# Shaping a nanobody against an Acidicapsa lasso peptide biosynthesis B2 protein

The nanobody covers a mixed surface on the lasso peptide biosynthesis B2 protein from Acidicapsa. Strands present leucine and valines beside a glutamate, while loops and helices add prolines and charged side chains.

Target sequence: MRDLLLFLEAYARLIGHDLFLSKNGLAALHGAIKRYPLRSRRRQSISIEHMSYLVDLACAFYPKRAMCLQRSAVLVKMLRRHGVPALLVIGAQKLPFRAHAWVEVEGKIINDRLALRETFLVMEVC

Starting nanobody: QVQLQESGGGLVQPGGSLRLSCAASGTTIRGHYMGWYRQAPGKERELVASISSYGGPLYAESVEGRFTISRDNVKNTLYLQMNSLKPEDTAMYYCRDYDSRSWGQGTQVTVSS

Predicted complex (target, then binder):
């Protein structure tokens, strides 16, 4: 029951991310994530790893390829709604040029899709 | 032997302001992930604000727009500026340094008319 509800929330947020980005653009997206509220109260003891898994599962059923920014932004919002102080981190490497986004909680990288601080220069934190 | 010492708490009227300080010794806090927590009687300790290794702040919804976290690397001190205080903000406030795994002893903030 709880897992199904969280999966459905993740899926809905994937849709909302695409709609927001198509209407407002990337800069507005970063601002919206910066302002997304951290809930002060925790009601559930869902692990960060389990939440990340459910977001990944939602991405697997999504009809288009969910890129690292979309997956990470959805995870940040869900974690904050559940009282976890998650940050969206956006980095770049120069040669070859690549951009990557990942999630950090309390100084730790929590989604491990190759988001490495040694490889990427942090450009923005939301 | 890292030590975090909070100060600046006290009794204040609703609508008032306080500035909390957390002086660190035994470590340099530059680039540390740090935060302020609070605990009201009978409630669980909750995060009020954090400041990342990159300097970006994150605030609990209940204090957004009223509180500001900041760090002074020269004084090796973490701050929490608390404006527009409400009775609901009454709590013991604790400084946390995640990198050194240290807590302060706490400073009491009481908002009452």
């Amino acid at each position: 029951m709880r897992d199904l509800l969280l999966f459905l929330e993740a899926y809905a947020r994937l849709i909302g991310h695409d709609l927001f980005l198509s209407k407002n653009g990337l800069a507005a997206l970063h601002g919206a994530i910066k302002r997304y509220p951290l809930r002060s109260r925790r009601r559930q003891s869902i692990s960060i790893e389990h939440m990340s898994y459910l977001v990944d599962l939602a991405c697997a059923f999504y009809p288009k390829r969910a890129m690292c920014l979309q997956r990470s932004a959805v995870l940040v919002k869900m974690l904050r709604r559940h009282g976890v102080p998650a940050l969206l981190v956006i980095g770049a490497q120069k040669l070859p040029f690549r951009a990557h986004a990942w999630v950090e909680v309390e100084g730790k990288i929590i989604n491990d899709r190759l988001a490495l601080r040694e490889t990427f220069l942090v450009m923005e934190v939301c | 032997q890292v030590q975090l010492q909070e100060s600046g708490g006290g009794l204040v009227q609703p609508g008032g302001s306080l500035r909390l300080s957390c002086a660190a010794s035994g470590t340099t806090i530059r680039g540390h992930y740090m935060g302020w927590y609070r605990q009201a009687p009978g409630k669980e300790r909750e995060l009020v604000a954090s400041i990342s290794s990159y300097g970006g702040p994150l605030y609990a919804e209940s204090v957004e727009g009223r509180f500001t976290i900041s760090r002074d690397n020269v004084k090796n001190t973490l701050y929490l500026q608390m404006n527009s205080l409400k009775p609901e903000d009454t709590a013991m406030y604790y400084c946390r340094d995640y990198d050194s795994r240290s807590w302060g002893q706490g400073t009491q903030v009481t908002v009452s008319s």

Every structure, gain and loss described here is computed rather than measured. Numbering is sequential along each chain, with no antibody scheme, and each round changes the best design so far.

## Round 1

Binder Tyr33 in CDR1 rests on target Glu106 and Gly107, while Gly56 in CDR2 has no steady partner. Would p.Tyr33Pro/p.Gly56Val be preferred over the starting design?

Yes, it is predicted to bind better, and both changes are kept. Pro33 retains both contacts, Val56 reaches target Val125, and binder Arg101 now lies near the like-charged target Lys108. The added hydrophobic contact may help, though neither change is tested alone.

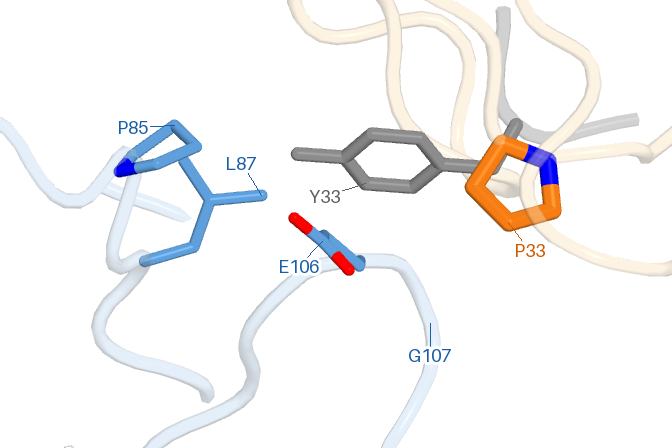
p.Tyr33Pro, old side chain gray and new orange, with target Pro85, Leu87, Glu106 and Gly107 in blue. Each close-up shows one of several predicted models, with close polar atoms joined by dashes; a bond that most other predictions lack is treated as absent in the text.

## Round 2

In CDR2, Tyr54 lies against target Val89, Glu104, Val122 and Val125 and hydrogen-bonds to Glu104 and Arg117. Binder Tyr59 grazes target Leu38. Which way does p.Tyr54Ala/p.Tyr59Gln shift affinity?

Sharply downward, by prediction. The variant cannot be placed reliably on the target, plausibly because alanine supplies neither ring nor hydroxyl.

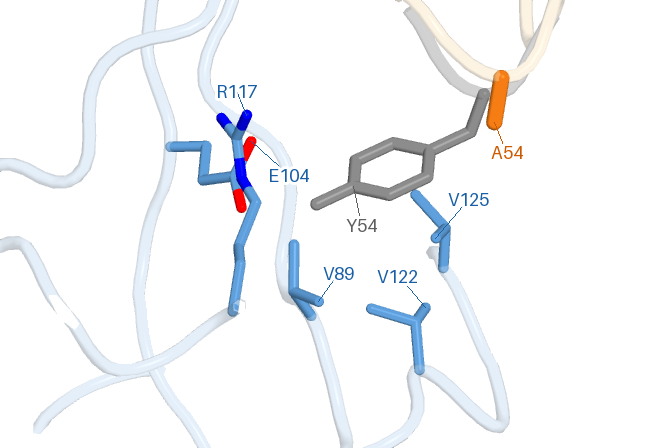
p.Tyr54Ala, overlaid on the earlier pose, with target Val89, Glu104, Arg117, Val122 and Val125.

## Round 3

What does p.Tyr54Arg/p.Tyr59Phe, replacing the same closely held and lightly touching tyrosines, do to binding?

It greatly weakens modelled binding. Arg54 forms a salt bridge with target Glu104 but keeps only Val122 among the valines, and Phe59 still skims target Leu38. Charge pairing apparently cannot replace the tyrosine's fit.

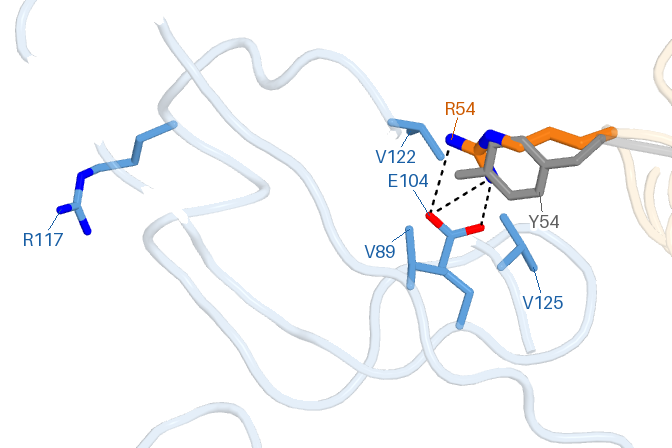
p.Tyr54Arg with target Val89, Glu104, Arg117, Val122 and Val125.

## Round 4

Leu58 in CDR2 sits on target Pro85 and Leu87. Suppose p.Leu58Asp were introduced: what would happen?

Binding is expected to weaken severely, and no dependable arrangement emerges. A carboxylate is probably costly to bury against this nonpolar patch.

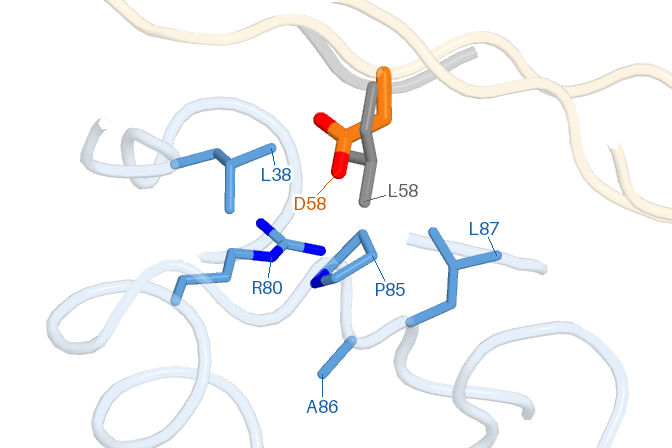
p.Leu58Asp, overlaid on the earlier pose, with target Leu38, Arg80, Pro85 and Leu87.

## Round 5

Binder Leu58 covers that patch, and Tyr98 in CDR3 leans on target Glu106. What's the verdict on p.Leu58Ala/p.Tyr98Ser?

Unfavorable: predicted binding is far weaker, with no trustworthy placement. Both side chains shrink, so lost packing at either could be responsible.

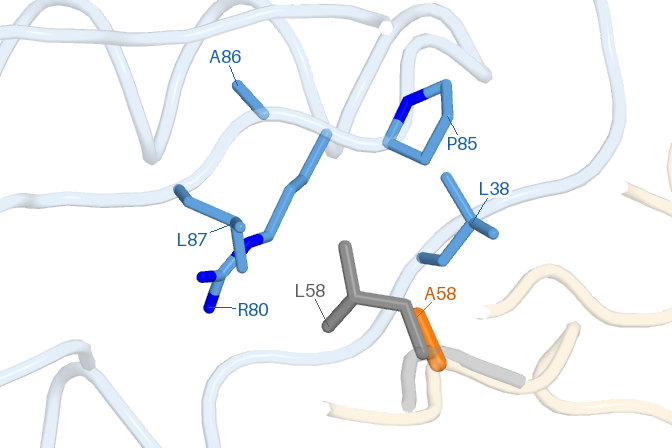
p.Leu58Ala with target Leu38, Arg80, Pro85 and Leu87.

## Round 6

Binder Tyr54 engages the target's valines, Glu104 and Arg117. Would p.Tyr54His be preferred over the best design so far?

No, the tyrosine version is predicted to bind better. His54 touches target Val122 and Val125 but loses Val89 and the hydrogen bonds, suggesting that its smaller ring lacks the reach.

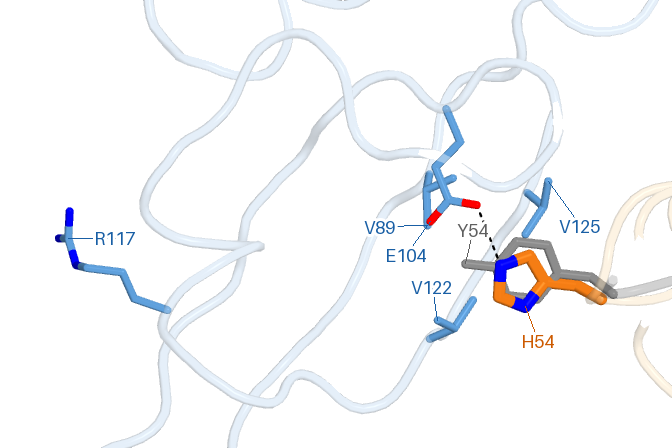
p.Tyr54His with target Val89, Glu104, Arg117, Val122 and Val125.

## Round 7

Binder Tyr98 rests against target Glu106. In which direction does p.Tyr98Leu move affinity?

Downward; computed affinity drops. Leu98 still meets Glu106, but binder Pro33 loses target Gly107. A flat ring may fit this loop better than a branched chain.

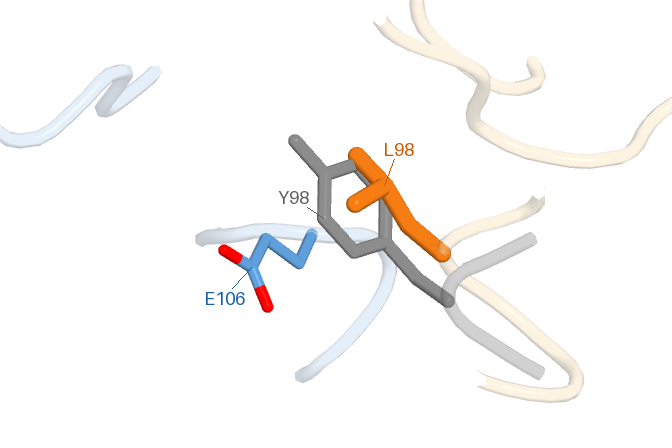
p.Tyr98Leu with target Glu106.

## Round 8

Ser52 in CDR2 only brushes target Leu87. What does p.Ser52Ile do to binding?

It greatly weakens predicted binding, leaving no convincing complex. There may be too little room for a branched side chain.

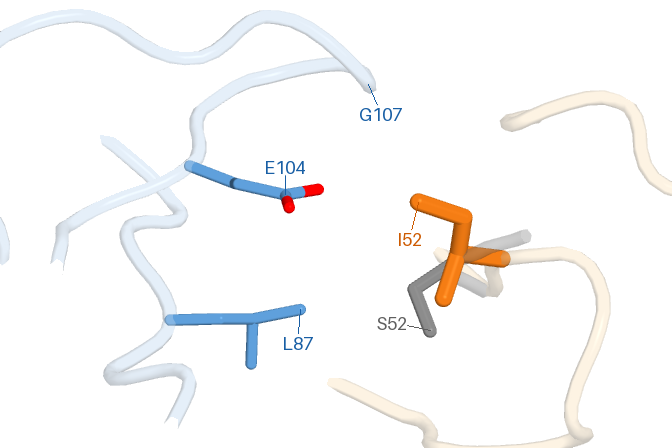
p.Ser52Ile, overlaid on the earlier pose, with target Leu87, Glu104 and Gly107.

## Round 9

Suppose p.Tyr54Arg alone replaced the tyrosine that spans the target's valines, Glu104 and Arg117. What would happen?

Binding is expected to fall steeply. Arg54 contacts only target Val122, this time without a salt bridge. This change could therefore account for round 3 by itself.

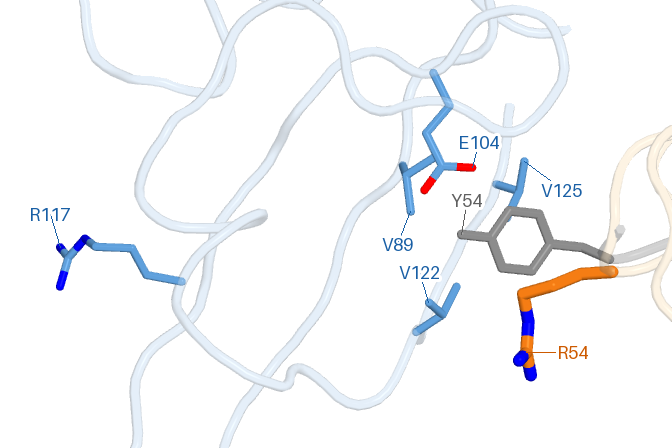
p.Tyr54Arg with target Val89, Glu104, Arg117, Val122 and Val125.

## Round 10

Binder Tyr59 grazes target Leu38, and Arg101 in CDR3 sits near target Lys108. What's the verdict on p.Tyr59Trp/p.Arg101Tyr?

Unfavorable: weaker modelled binding. Tyr101 trades the like-charge pairing for a hydrogen bond to Lys108, and Trp59 remains marginal. These contacts do not explain the loss.

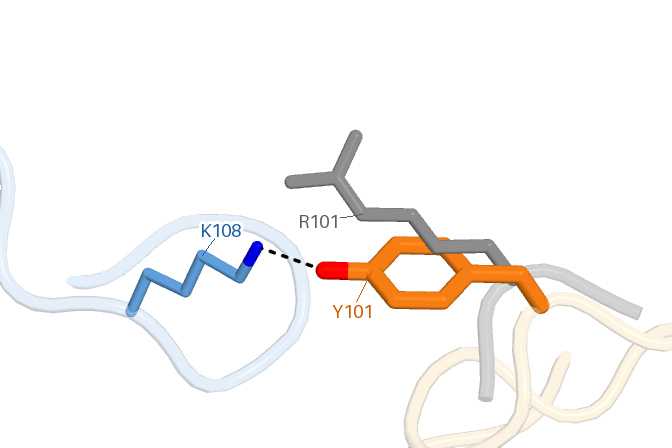
p.Arg101Tyr with target Lys108.

## Round 11

Binder Ser52 skims target Leu87, and binder Tyr98 meets target Glu106. Would p.Ser52Val/p.Tyr98Lys be preferred?

No, the best design so far is predicted to bind far better. Val52 presses on Leu87, but Lys98 has no steady partner, and binder Ser62 loses its hydrogen bond to target Ser40. Crowding at 52 and the missing ring at 98 may both contribute.

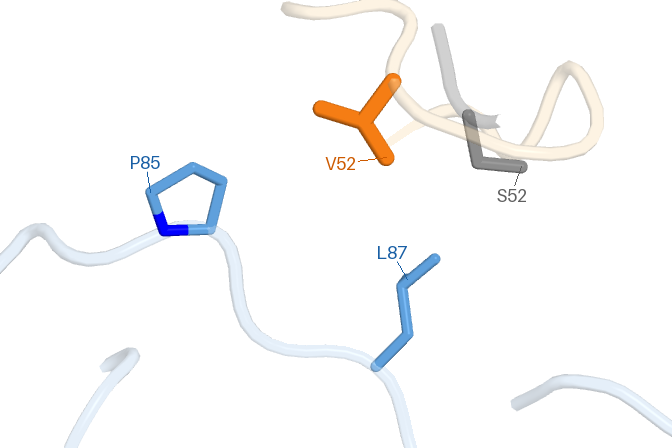
p.Ser52Val with target Pro85 and Leu87.

## Round 12

Binder Pro33 lies against target Glu106 and Gly107. Which way does p.Pro33Arg shift affinity?

Downward, in the prediction. Arg33 hydrogen-bonds to the Glu106 backbone, but binder Tyr98 loses Glu106 and binder Tyr54 loses target Val89. The long side chain may disturb neighboring packing.

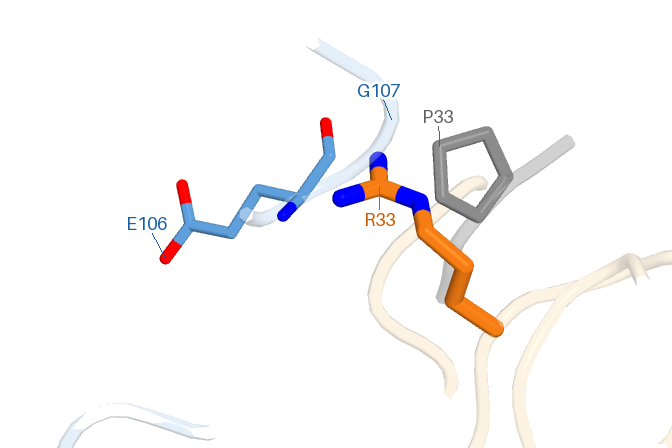
p.Pro33Arg with target Glu106 and Gly107.

## Round 13

In CDR2, Ser50 just reaches target Pro85, and Tyr59 brushes target Leu38. What does p.Ser50Ile/p.Tyr59Lys do to binding?

It strengthens predicted binding, and both changes carry forward. Ile50 settles onto Pro85, Lys59 stays peripheral, and binder Leu58 gains target Arg80. Fuller hydrophobic packing is a plausible cause, though the changes are not separated.

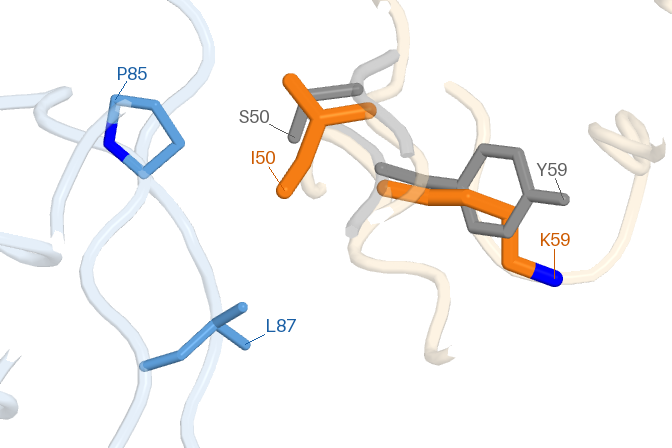
p.Ser50Ile/p.Tyr59Lys with target Pro85 and Leu87.

## Round 14

Binder Val56 touches target Val125. Suppose p.Val56Ile were introduced: what would follow?

Binding is expected to weaken. Ile56 keeps the same partner, so the contacts offer no explanation.

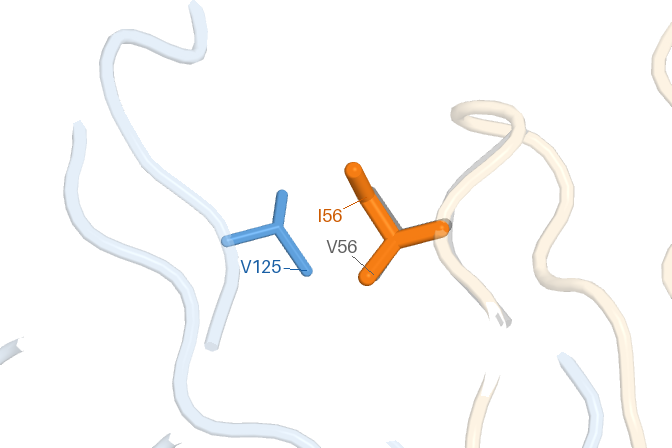
p.Val56Ile with target Val125.

## Round 15

Binder Tyr54 now hydrogen-bonds to target Glu104 alone and still covers the valines. What's the verdict on p.Tyr54Phe?

Unfavorable: far weaker computed binding. Phe54 touches target Arg117, Val122 and Val125 but loses Glu104 and Val89. Only the hydroxyl is removed, which points to its hydrogen bond as an anchor.

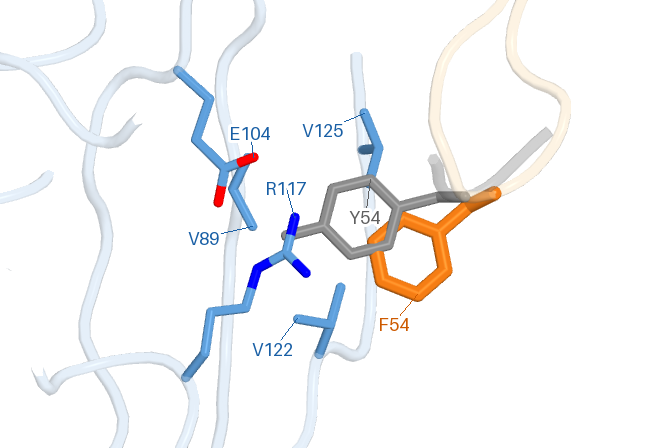
p.Tyr54Phe with target Val89, Glu104, Arg117, Val122 and Val125.

## Round 16

Binder Ile50 sits on target Pro85, and binder Tyr98 on target Glu106. Would p.Ile50Leu/p.Tyr98Arg be preferred?

No, the best design so far has better predicted binding. Leu50 adds target Leu38, and Arg98 forms a salt bridge with Glu106. However, binder Pro33 loses its contacts, and framework Leu47 moves from target Pro85 to Leu38 and Ser40. This rearrangement may cost more than it gains.

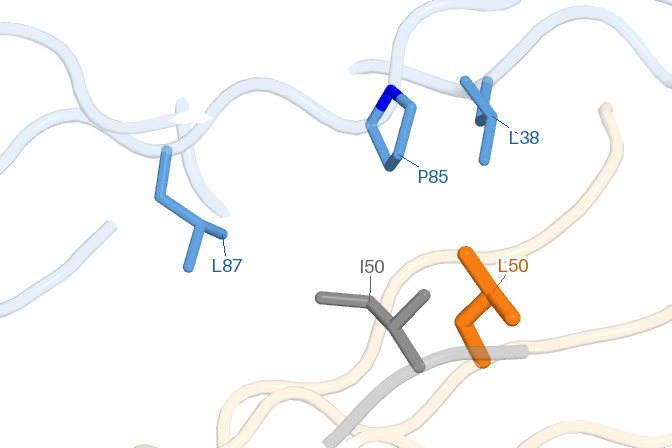
p.Ile50Leu with target Leu38, Pro85 and Leu87.

## Round 17

Binder Lys59 makes only glancing contact with target Leu38. In which direction does p.Lys59Ala move affinity?

Upward; predicted affinity rises, and the change is kept. Ala59 is just as marginal, so the contacts leave the gain unexplained.

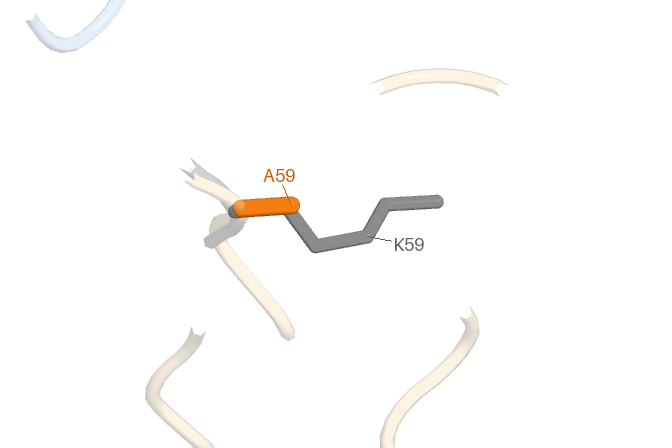
p.Lys59Ala, with no target residue near enough to draw.

## What this target wants

The overall best design carries p.Tyr33Pro/p.Ser50Ile/p.Gly56Val/p.Tyr59Ala. It is predicted to bind far better than the start, with a confidently modelled interface.

Final nanobody: QVQLQESGGGLVQPGGSLRLSCAASGTTIRGHPMGWYRQAPGKERELVAIISSYGVPLAAESVEGRFTISRDNVKNTLYLQMNSLKPEDTAMYYCRDYDSRSWGQGTQVTVSS

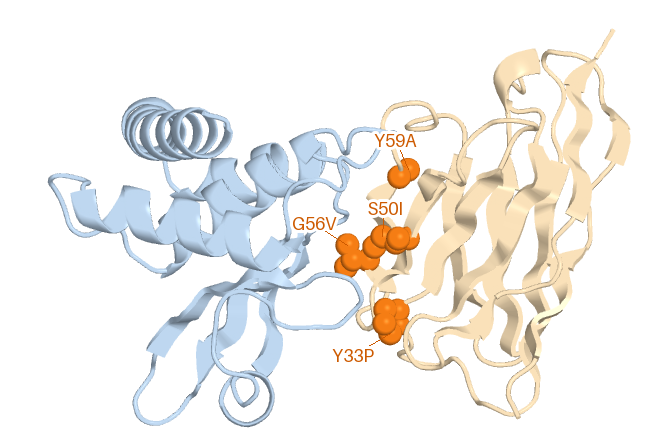
The final complex, target pale blue and binder pale orange, with side chains that differ from the start as orange spheres.

The predictions favor an interface built around CDR2. Position 54 calls for tyrosine, with its ring on the target's valines and its hydroxyl reaching target Glu104. Binder Leu58 and Ile50 give hydrophobic cover around target Pro85, and valine does better than isoleucine at binder position 56, beside target Val125.

Around this core, the favored design sets binder Pro33 and Tyr98 against the target's Glu106 loop and has small side chains at 52 (serine) and 59 (alanine). Framework Glu61 and Ser62 make polar contacts with target Arg39 and Ser40, though neither is varied.

The predictions argue against replacing binder Tyr54 or Tyr98, and against aspartate at 58, branching at 52 or arginine at 33. They also discourage trading established packing for a new salt bridge or hydrogen bond.